Q: What chemical problem does this site pose for an antibody?

A: The target is a TyrR-like helix-turn-helix domain-containing protein from Halomonas. The site is mostly helical and rich in serine, glutamine and arginine. Water solvates such groups well, so a binder must compensate for the water it displaces.

Q: Here is the target: MPSGSPAPLVAPLAPEENLKQYLERLECEALQALCHTLPSTYAIAKRLGISQSSVVRRLQRYGIKVTK

And the starting antibody Fv: VH: EVQLVESGPALVKPTQTLTLTCSFSGFSLSTDRVGASWIRQPPGKALEWLALINTDGGEEYITYSSSLKTRLTISKDTSKSQVVLTMTNMDPVDTATYYCARNLNDEDLGFNILDLWGRGTLVTVSS VL: QPVLTQPPSASGTPGQRVTISCSGSSSNIGDGDVSWYQQVPGTAPKLLIYGDSKRASGVPDRFSGSKSATSASLAISGLQSEDEADYYCAADDDDLGQPNVFGGGTKLTVL

Structure prediction before any mutation:
């Protein structure tokens, strides 16, 4: 681990974005990325530590289409 | 016509491993979003969900109760129309009626609906 | 203490309307569907309500379900003696990452 490295960057807040909006955007981005790498909503649920039905609801809320 | 029937030992000694079989008819666990769950109920107490085995996209998926997952194994044998639950290191607090149930999971109907239950089998854990 | 909290008992007389509550949190009822199960003493549970308010096949329309925020309610109108049973709510829970967390159950007595 190199000493003195800058901390990993987090996604910046958009102008006028409140905390709730920021966290929802990060959640949406995480779900989109996981849909690229994992084969099912069950696998996504296991990776995120939440229920599979909650994964499906979040994908619907954010308009993310899961192929297959 | 659609049925699930639990079978297994009525009496288990502490530390032994429990094996329960759910024999079902009138539906297939190869069908996507049709699965089986195990649920238990200690005498006079609430229902407790244990495990789910289910198919999605032709692949098998398994979920366990977070508190019991290190003790549980669920599997299915589609050629025999059976689901098997194994629970290790049994203790007197595990005395309960054990149920298997059909678990439906559908965008339009809802998630993890236990629409058909077996009659249950009482397992007593005692020395 | 159970994740979903129900009163341990309820009672009514024939013809009355009775409600049974189920109190949860944003990790379960607040984010997902509620189901209700009826268990006549000595028998297996059977599905009564799913998807918050949808009745299972063969369930009379005097049974209804509703939810608001993190709480759910089962209402039984026109109470009948055969409604005497234990009633359980259930929901998936995100903190536990599992389906079908059950409430503690409510024993309904028909007087």
């Amino acid at each position: 681990m190199p000493s003195g490295s800058p901390a990993p960057l987090v996604a910046p807040l958009a102008p006028e974005e409140n905390l709730k909006q920021y966290l929802e955007r990060l959640e949406c981005e995480a779900l989109q990325a996981l849909c690229h790498t994992l084969p099912s909503t069950y696998a996504i649920a296991k990776r995120l530590g939440i229920s599979q039905s909650s994964v499906v609801r979040r994908l619907q809320r954010y308009g993310i289409k899961v192929t297959k | 016509e659609v049925q699930l029937v639990e079978s297994g030992p009525a009496l288990v000694k502490p530390t032994q491993t429990l094996t329960l079989t759910c024999s079902f008819s009138g539906f297939s666990l190869s069908t996507d979003r049709v699965g089986a769950s195990w649920i238990r109920q200690p005498p006079g107490k609430a229902l407790e969900w244990l495990a789910l085995i289910n198919t999605d996209g032709g692949e098998e998926y398994i979920t366990y109760s977070s508190s019991l997952k290190t003790r549980l194994t669920i599997s299915k044998d589609t050629s025999k129309s059976q689901v098997v639950l194994t629970m290790t290191n049994m203790d007197p607090v595990d005395t309960a009626t054990y149920y298997c149930a059909r678990n439906l999971n559908d965008e339009d109907l809802g998630f993890n609906i236990l629409d058909l239950w077996g009659r249950g089998t009482l397992v007593t854990v005692s020395s | 203490q159970p994740v979903l909290t129900q009163p341990p008992s309820a009672s009514g007389t024939p013809g009355q309307r009775v409600t049974i509550s189920c109190s949860g949190s944003s990790s379960n009822i607040g984010d997902g569907d509620v189901s209700w199960y009826q268990q006549v003493p000595g028998t297996a549970p059977k599905l009564l309500i799913y998807g918050d308010s949808k009745r299972a096949s063969g369930v009379p329309d005097r049974f209804s379900g509703s939810k608001s925020a993190t709480s759910a309610s089962l209402a039984i109108s026109g109470l009948q003696s055969e409604d005497e049973a234990d009633y359980y709510c259930a929901a998936d829970d995100d903190d536990l990452g599992q389906p079908n967390v059950f409430g503690g159950g409510t024993k309904l007595t028909v007087l």

How should I read the comparisons?

A: The structures, and every verdict on binding, are computed rather than measured. H: and L: mark the antibody's heavy and light chains, and unprefixed residues are the target's. Numbering is sequential along each chain. Each mutant is built on and compared with the incumbent, the best design so far.

Q: H:Tyr61→Asp: keep or toss?

A: Toss; predicted binding worsens. This CDR-H2 position trades an aromatic ring for a short acid. Neither the starting design nor the mutant has a reliable placement on the target, so contacts cannot explain the result.

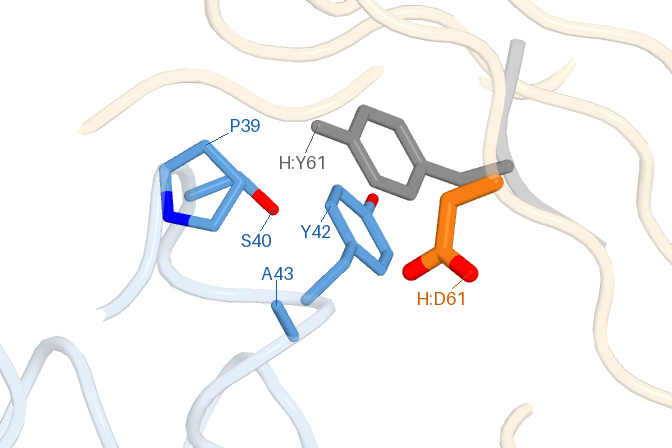
H:Tyr61→Asp near Ser40 and Tyr42, with the old side chain gray, the new one orange and target residues blue. The close-ups each come from a single predicted structure, whose polar contacts are dashed; a bond that most other predictions lack is treated as absent in the text.

Q: Is L:Asp92→Ser affinity-enhancing, affinity-reducing or neutral?

A: Affinity-reducing, by prediction. CDR-L3 gives up a negative charge for a small hydroxyl. That could matter against an arginine-rich site, but the binding geometry remains unresolved.

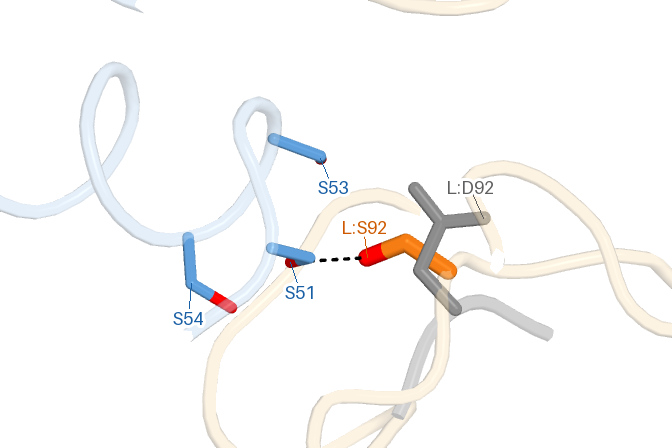
L:Asp92→Ser near Ser51, Ser53 and Ser54.

Q: Claim: H:Asn54→Met with L:Asp92→Tyr binds about as well as the incumbent. True or false?

A: False; it is expected to bind worse. Small polar residues in CDR-H2 and CDR-L3 become larger and more hydrophobic. There is still no trustworthy pose to interpret, and the starting design stays.

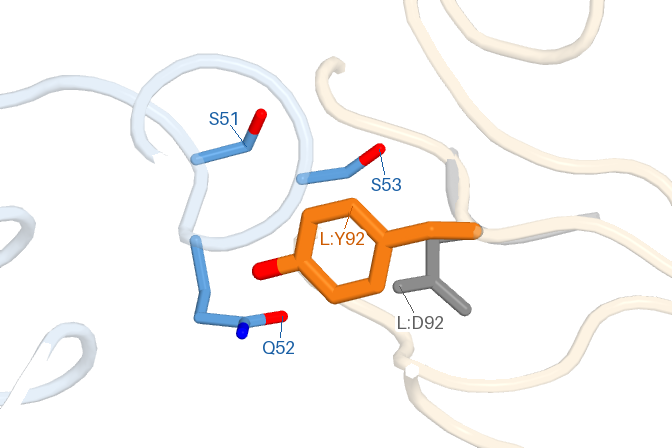
L:Asp92→Tyr near Ser51, Gln52 and Ser53, with the old binder overlaid on the new pose.

Q: Keep or toss H:Phe111→Tyr with L:Gly97→Pro?

A: Keep; predicted binding improves, and both mutations carry forward. A credible pose now emerges. H:Tyr111 in CDR-H3 rests against Gln52, Ser53 and Val56, while L:Pro97 in CDR-L3 lies against the loop residues Gly49 and Ile50. The added hydroxyl may suit its polar surroundings, and proline may stiffen its loop while offering a nonpolar face, but their contributions cannot be separated.

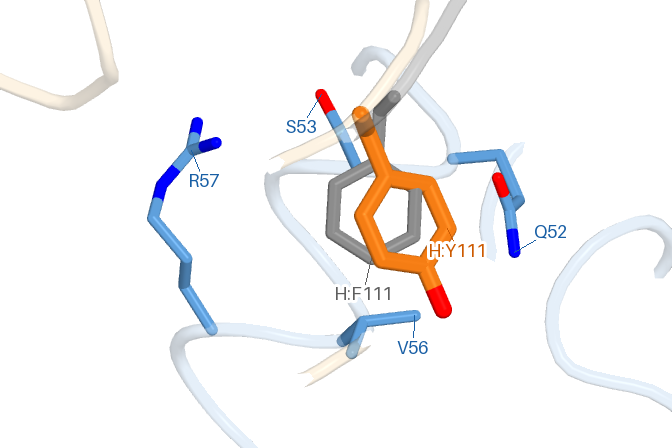
H:Phe111→Tyr beside Gln52, Ser53, Val56 and Arg57.

Q: How would you classify L:Asp93→Glu with L:Pro97→Thr?

A: Strongly affinity-reducing in the prediction. In the incumbent, L:Asp93 grazes Ser51 and L:Pro97 covers Gly49 and Ile50; the mutant can no longer be placed reliably. Losing proline's rigidity may unsettle CDR-L3, though the longer acid could also be responsible.

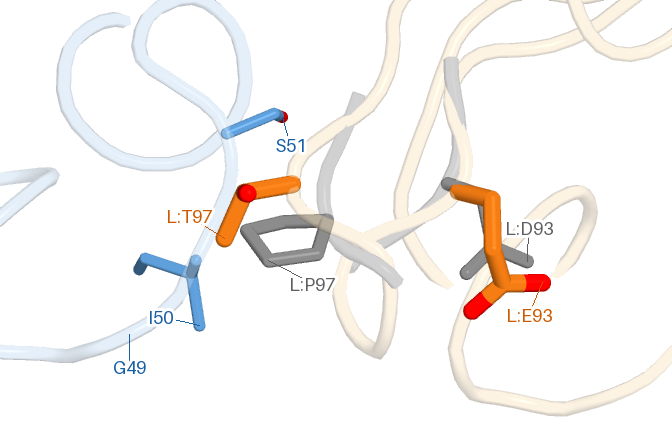
L:Pro97→Thr and L:Asp93→Glu near Gly49, Ile50 and Ser51.

Q: True or false: combining H:Asp108→Glu, H:Tyr111→Ala and L:Asp33→Ile leaves binding about the same?

A: False; modelled binding is better, and this becomes the incumbent. H:Asp108 has no stable contact, whereas H:Glu108 makes a backbone hydrogen bond with Gln60. H:Ala111 surrenders the tyrosine's packing and only brushes Ser53. In CDR-L1, L:Ile33 lies against Arg57, which the aspartate hardly reaches; arginine's hydrocarbon stem can suit a nonpolar neighbor.

Elsewhere, hydrogen bonds form from H:Tyr61 to Ser40, from H:Asn105 to Gln52 and from the H:Gly110 backbone to Arg57. L:Asp31 loses its Ser54 hydrogen bond and Arg57 salt bridge, and L:Asp92 its bond to Ser53. The interface seems to resettle, and no single mutation can take the credit.

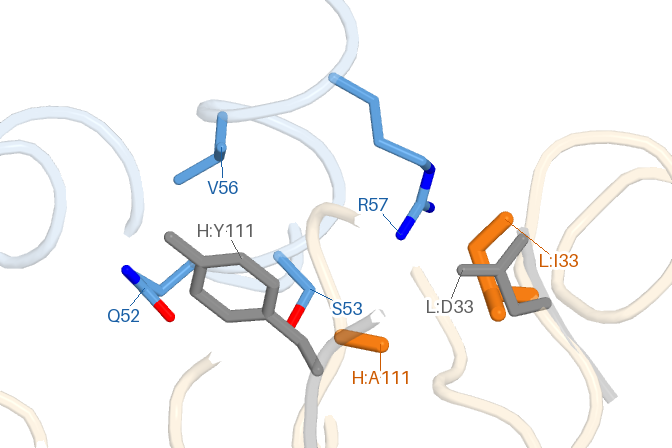
H:Tyr111→Ala and L:Asp33→Ile with Gln52, Ser53, Val56 and Arg57.

Q: H:Glu108→Leu with H:Ala111→Leu: keep or toss?

A: Toss; computed binding worsens sharply. H:Leu108 loses the backbone bond to Gln60 and merely skims it and Val56. H:Leu111 lacks even alanine's light contact with Ser53. The added hydrophobic bulk apparently finds nowhere to settle and may displace CDR-H3.

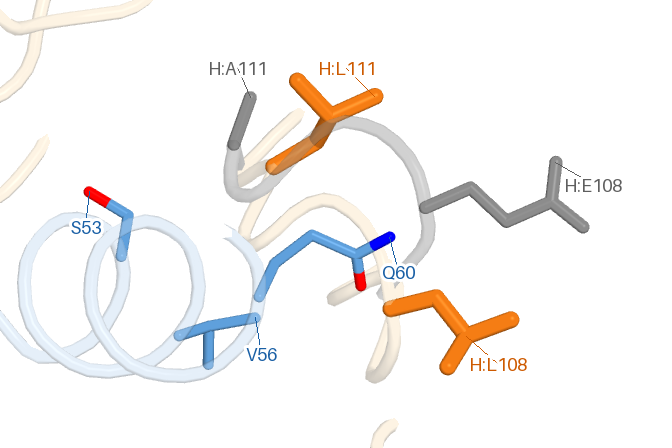
H:Glu108→Leu and H:Ala111→Leu near Ser53, Val56 and Gln60.

Q: Does H:Glu108→Tyr with H:Leu109→Pro enhance affinity, reduce it or neither?

A: It greatly reduces predicted affinity. H:Pro109 sits against Gln60, where the leucine only grazes Arg57, but H:Tyr108 has no lasting contact, and the backbone bonds from positions H:107 and H:108 to Gln60 disappear. So do the L:Asp31 salt bridge with Arg58 and the L:Asp92 bond to Ser51. New contacts from H:Asp56 to Ser40 and Thr41, and from L:Asp92 to Ser53, apparently cannot compensate.

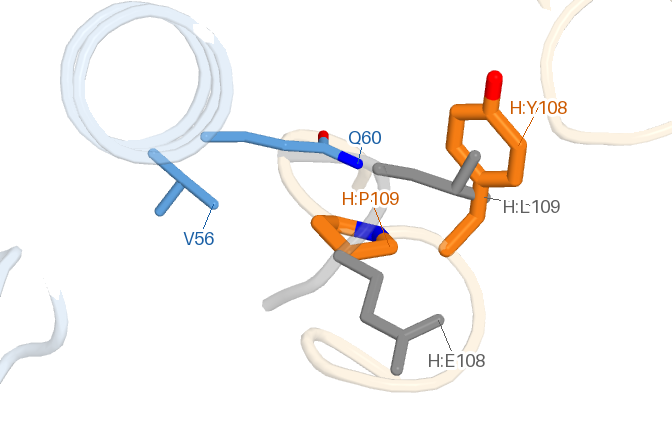
H:Leu109→Pro and H:Glu108→Tyr near Val56 and Gln60, with the old binder overlaid on the new pose.

Q: Claim: H:Asn105→Tyr and the incumbent bind about equally. True?

A: False; the mutant is predicted to bind far worse. This CDR-H3 asparagine hydrogen-bonds to Gln52, whereas tyrosine leans on Ser53 and Val56. H:Asn54 also loses its bond to Tyr42, and L:Asp92 its packing against Ser51. Ring contact seems a poor substitute for a well-placed amide.

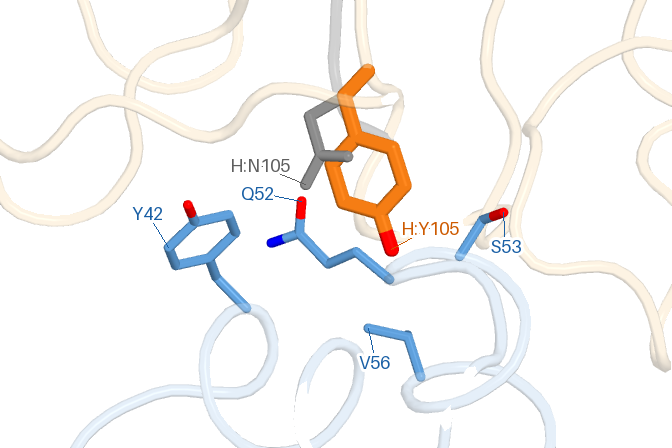
H:Asn105→Tyr among Tyr42, Gln52, Ser53 and Val56.

Q: Keep or toss H:Arg33→Asn, L:Gly32→Asp and L:Asp92→Gly together?

A: Toss; expected binding falls steeply. In CDR-H1, H:Asn33 loses arginine's faint contact with Gln52. L:Asp32 bonds to Ser53 and forms a salt bridge with Arg57, which glycine scarcely meets. But L:Gly92 abandons the aspartate's hold on Ser51 and Arg57, and H:Asn112 loses its bond to Ser53. An acid in CDR-L1 may be unable to replace the one in CDR-L3.

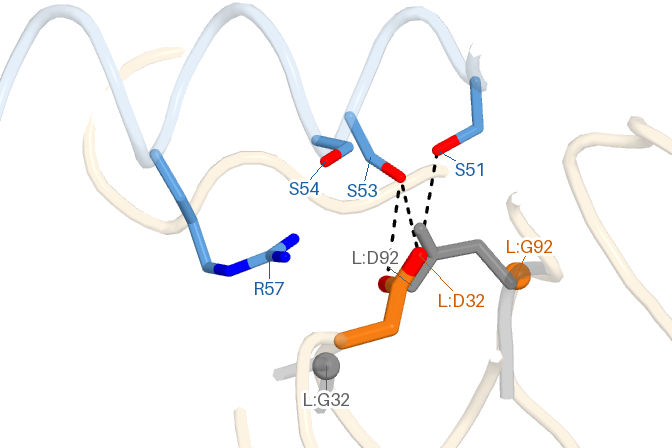
L:Asp92→Gly and L:Gly32→Asp near Ser51, Ser53, Ser54 and Arg57.

Q: Classify the mutant with H:Gly110→His, H:Ala111→Leu and L:Gly32→Glu.

A: Strongly affinity-reducing, as modelled. H:His110 loses glycine's backbone bond to Arg57 and only brushes Val56 and Gln60, while H:Leu111 again finds no steady partner. L:Glu32 reaches well beyond glycine, engaging Ser51, Ser53, Ser54 and Arg57. Meanwhile L:Asp92 shifts from Ser51 to Ser53, and H:Asn112 loses Ser53. The glutamate may compete for occupied partners, though the CDR-H3 mutations could equally explain the drop.

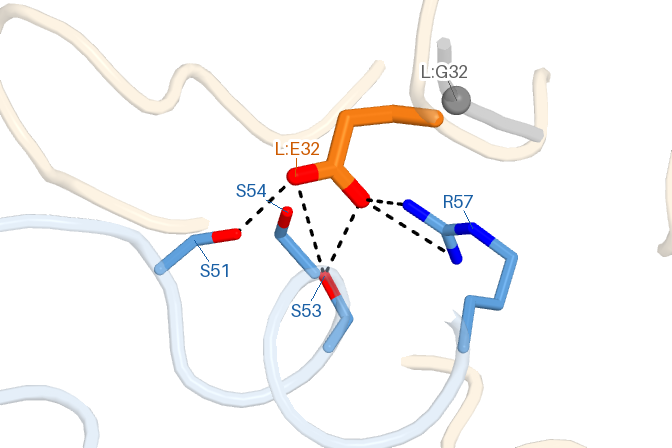
L:Gly32→Glu beside Ser51, Ser53, Ser54 and Arg57.

Q: True or false: H:Gly110→Pro matches the incumbent?

A: False; predicted binding is worse. Proline retains the backbone bond to Arg57 and adds packing along Ser53, Val56, Arg57 and Gln60, and L:Asp92 gains a bond to Ser53. However, L:Asp31 loses its backbone bond to Arg57, and L:Pro97 leaves Ile50. Bulk here may nudge the light chain out of position.

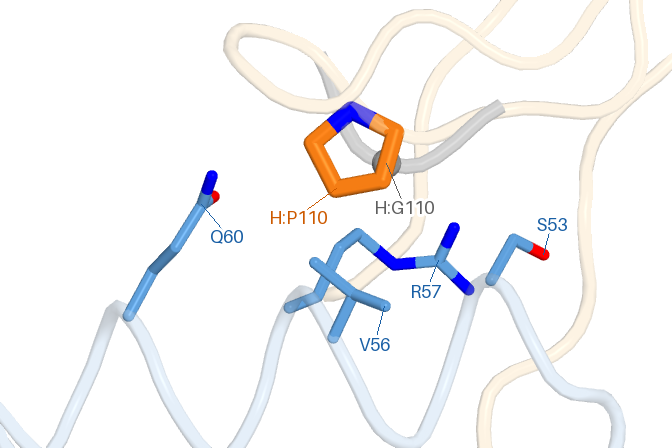
H:Gly110→Pro with Ser53, Val56, Arg57 and Gln60.

Q: H:Asn54→Tyr, H:Tyr61→Met and L:Asp92→Trp: keep or toss?

A: Toss; computed binding is much worse, with no dependable pose. In the incumbent, H:Asn54 bonds to Tyr42, H:Tyr61 engages Ser40 and Tyr42, and L:Asp92 holds Ser51 and Arg57. Replacing them together probably disrupts polar anchors on both chains, but individual blame is unclear.

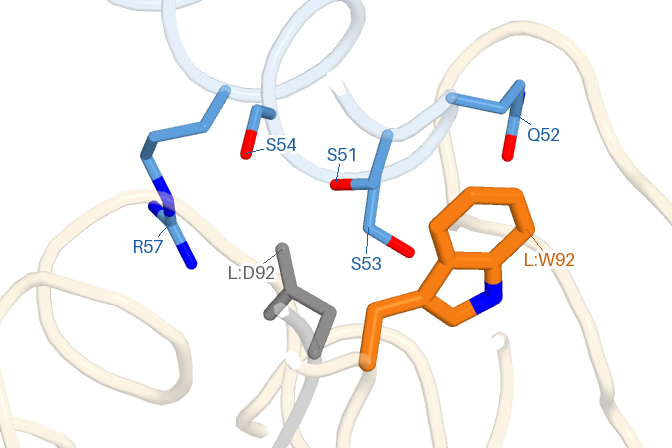
L:Asp92→Trp near Ser51, Ser53 and Arg57.

Q: Is H:Asn105→Pro enhancing, reducing or neutral?

A: Reducing, for predicted affinity. Proline loses the hydrogen bond to Gln52, only grazing it and Tyr42. H:Glu107 bonds to Gln52 instead, H:Asp56 bonds to Ser40 and H:Tyr61 meets Ala43, but the links from H:Asn54 to Tyr42, H:Tyr61 to Ser40 and L:Asp31 to Arg58 break. Both replacements of H:Asn105 cost the Tyr42 bond, suggesting that it also helps position CDR-H2.

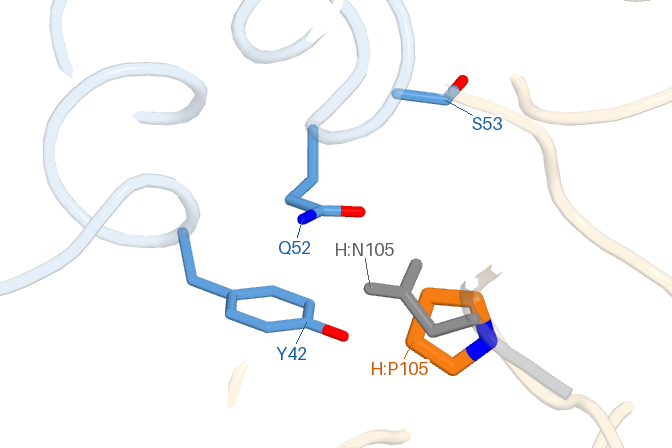
H:Asn105→Pro near Tyr42, Gln52 and Ser53.

Q: Claim: H:Tyr61→His makes little difference to binding. True or false?

A: False; it is predicted to bind better and becomes the incumbent. Tyrosine bonds to Ser40 and rests against Ser40 and Tyr42, while histidine keeps only the Tyr42 packing. The contacts do not explain the gain, though a smaller polar ring may fit more comfortably.

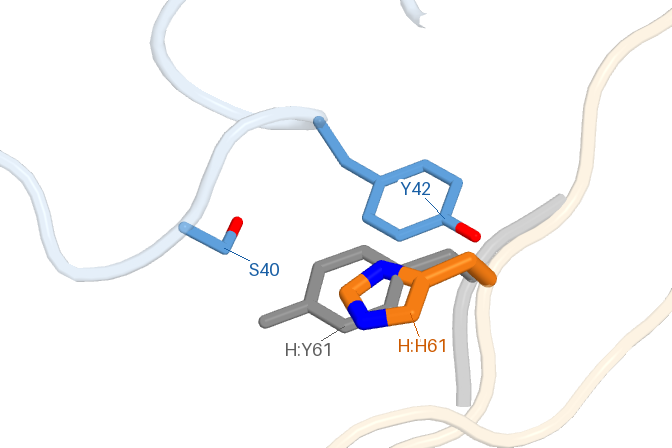
H:Tyr61→His beside Ser40 and Tyr42.

Q: Keep or toss H:Asn54→Tyr with L:Gly32→Tyr?

A: Toss; modelled binding worsens greatly. The incumbent's H:Asn54 bonds to Tyr42 and its L:Gly32 skims Arg57, whereas the mutant has no convincing placement. Either large ring might crowd the interface.

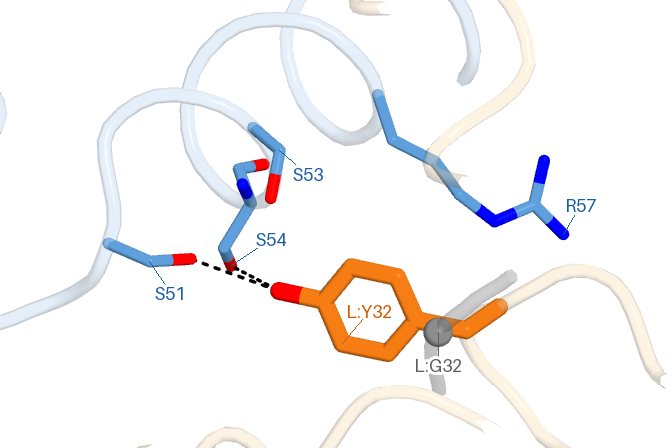
L:Gly32→Tyr near Ser51, Ser53, Ser54 and Arg57.

Q: Which design comes out best overall?

A: The one carrying H:Tyr61→His, H:Asp108→Glu, H:Phe111→Ala, L:Asp33→Ile and L:Gly97→Pro. It is predicted to bind far better than the start, with moderate confidence in its interface.

Its sequence: VH: EVQLVESGPALVKPTQTLTLTCSFSGFSLSTDRVGASWIRQPPGKALEWLALINTDGGEEHITYSSSLKTRLTISKDTSKSQVVLTMTNMDPVDTATYYCARNLNDEELGANILDLWGRGTLVTVSS VL: QPVLTQPPSASGTPGQRVTISCSGSSSNIGDGIVSWYQQVPGTAPKLLIYGDSKRASGVPDRFSGSKSATSASLAISGLQSEDEADYYCAADDDDLPQPNVFGGGTKLTVL

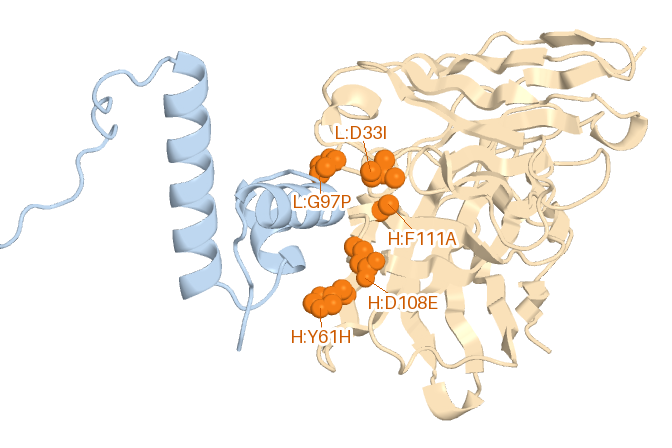
The final complex, with the target pale blue, the binder pale orange and side chains that differ from the start as orange spheres.

Q: What does this target want from a binder?

A: The predictions favor light-chain acids facing the arginines: L:Asp31 with Arg58 and Arg61, L:Asp92 with Arg57 and Ser51, and L:Asp94 with Arg58, Ser51 and Ser54. Modest nonpolar packing accompanies them, from L:Ile33 on Arg57 and L:Pro97 on Gly49 and Ile50.

On the heavy chain, they favor short amides: H:Asn54 for Tyr42, H:Asn105 for Gln52 and H:Asn112 for Ser53. H:Asp56 and the compact ring of H:His61 rest against Tyr42. CDR-H3 supplies backbone bonds from H:Glu107 and H:Glu108 to Gln60 and from H:Gly110 to Arg57, with a small alanine at H:111.

They disfavor replacing H:Asn105, H:Gly110 or L:Asp92. Bulky residues at H:54 and hydrophobic ones at H:108 also fare poorly, though only combined mutations support that. Above all, they argue against adding local contact at the expense of the existing hydrogen-bond network.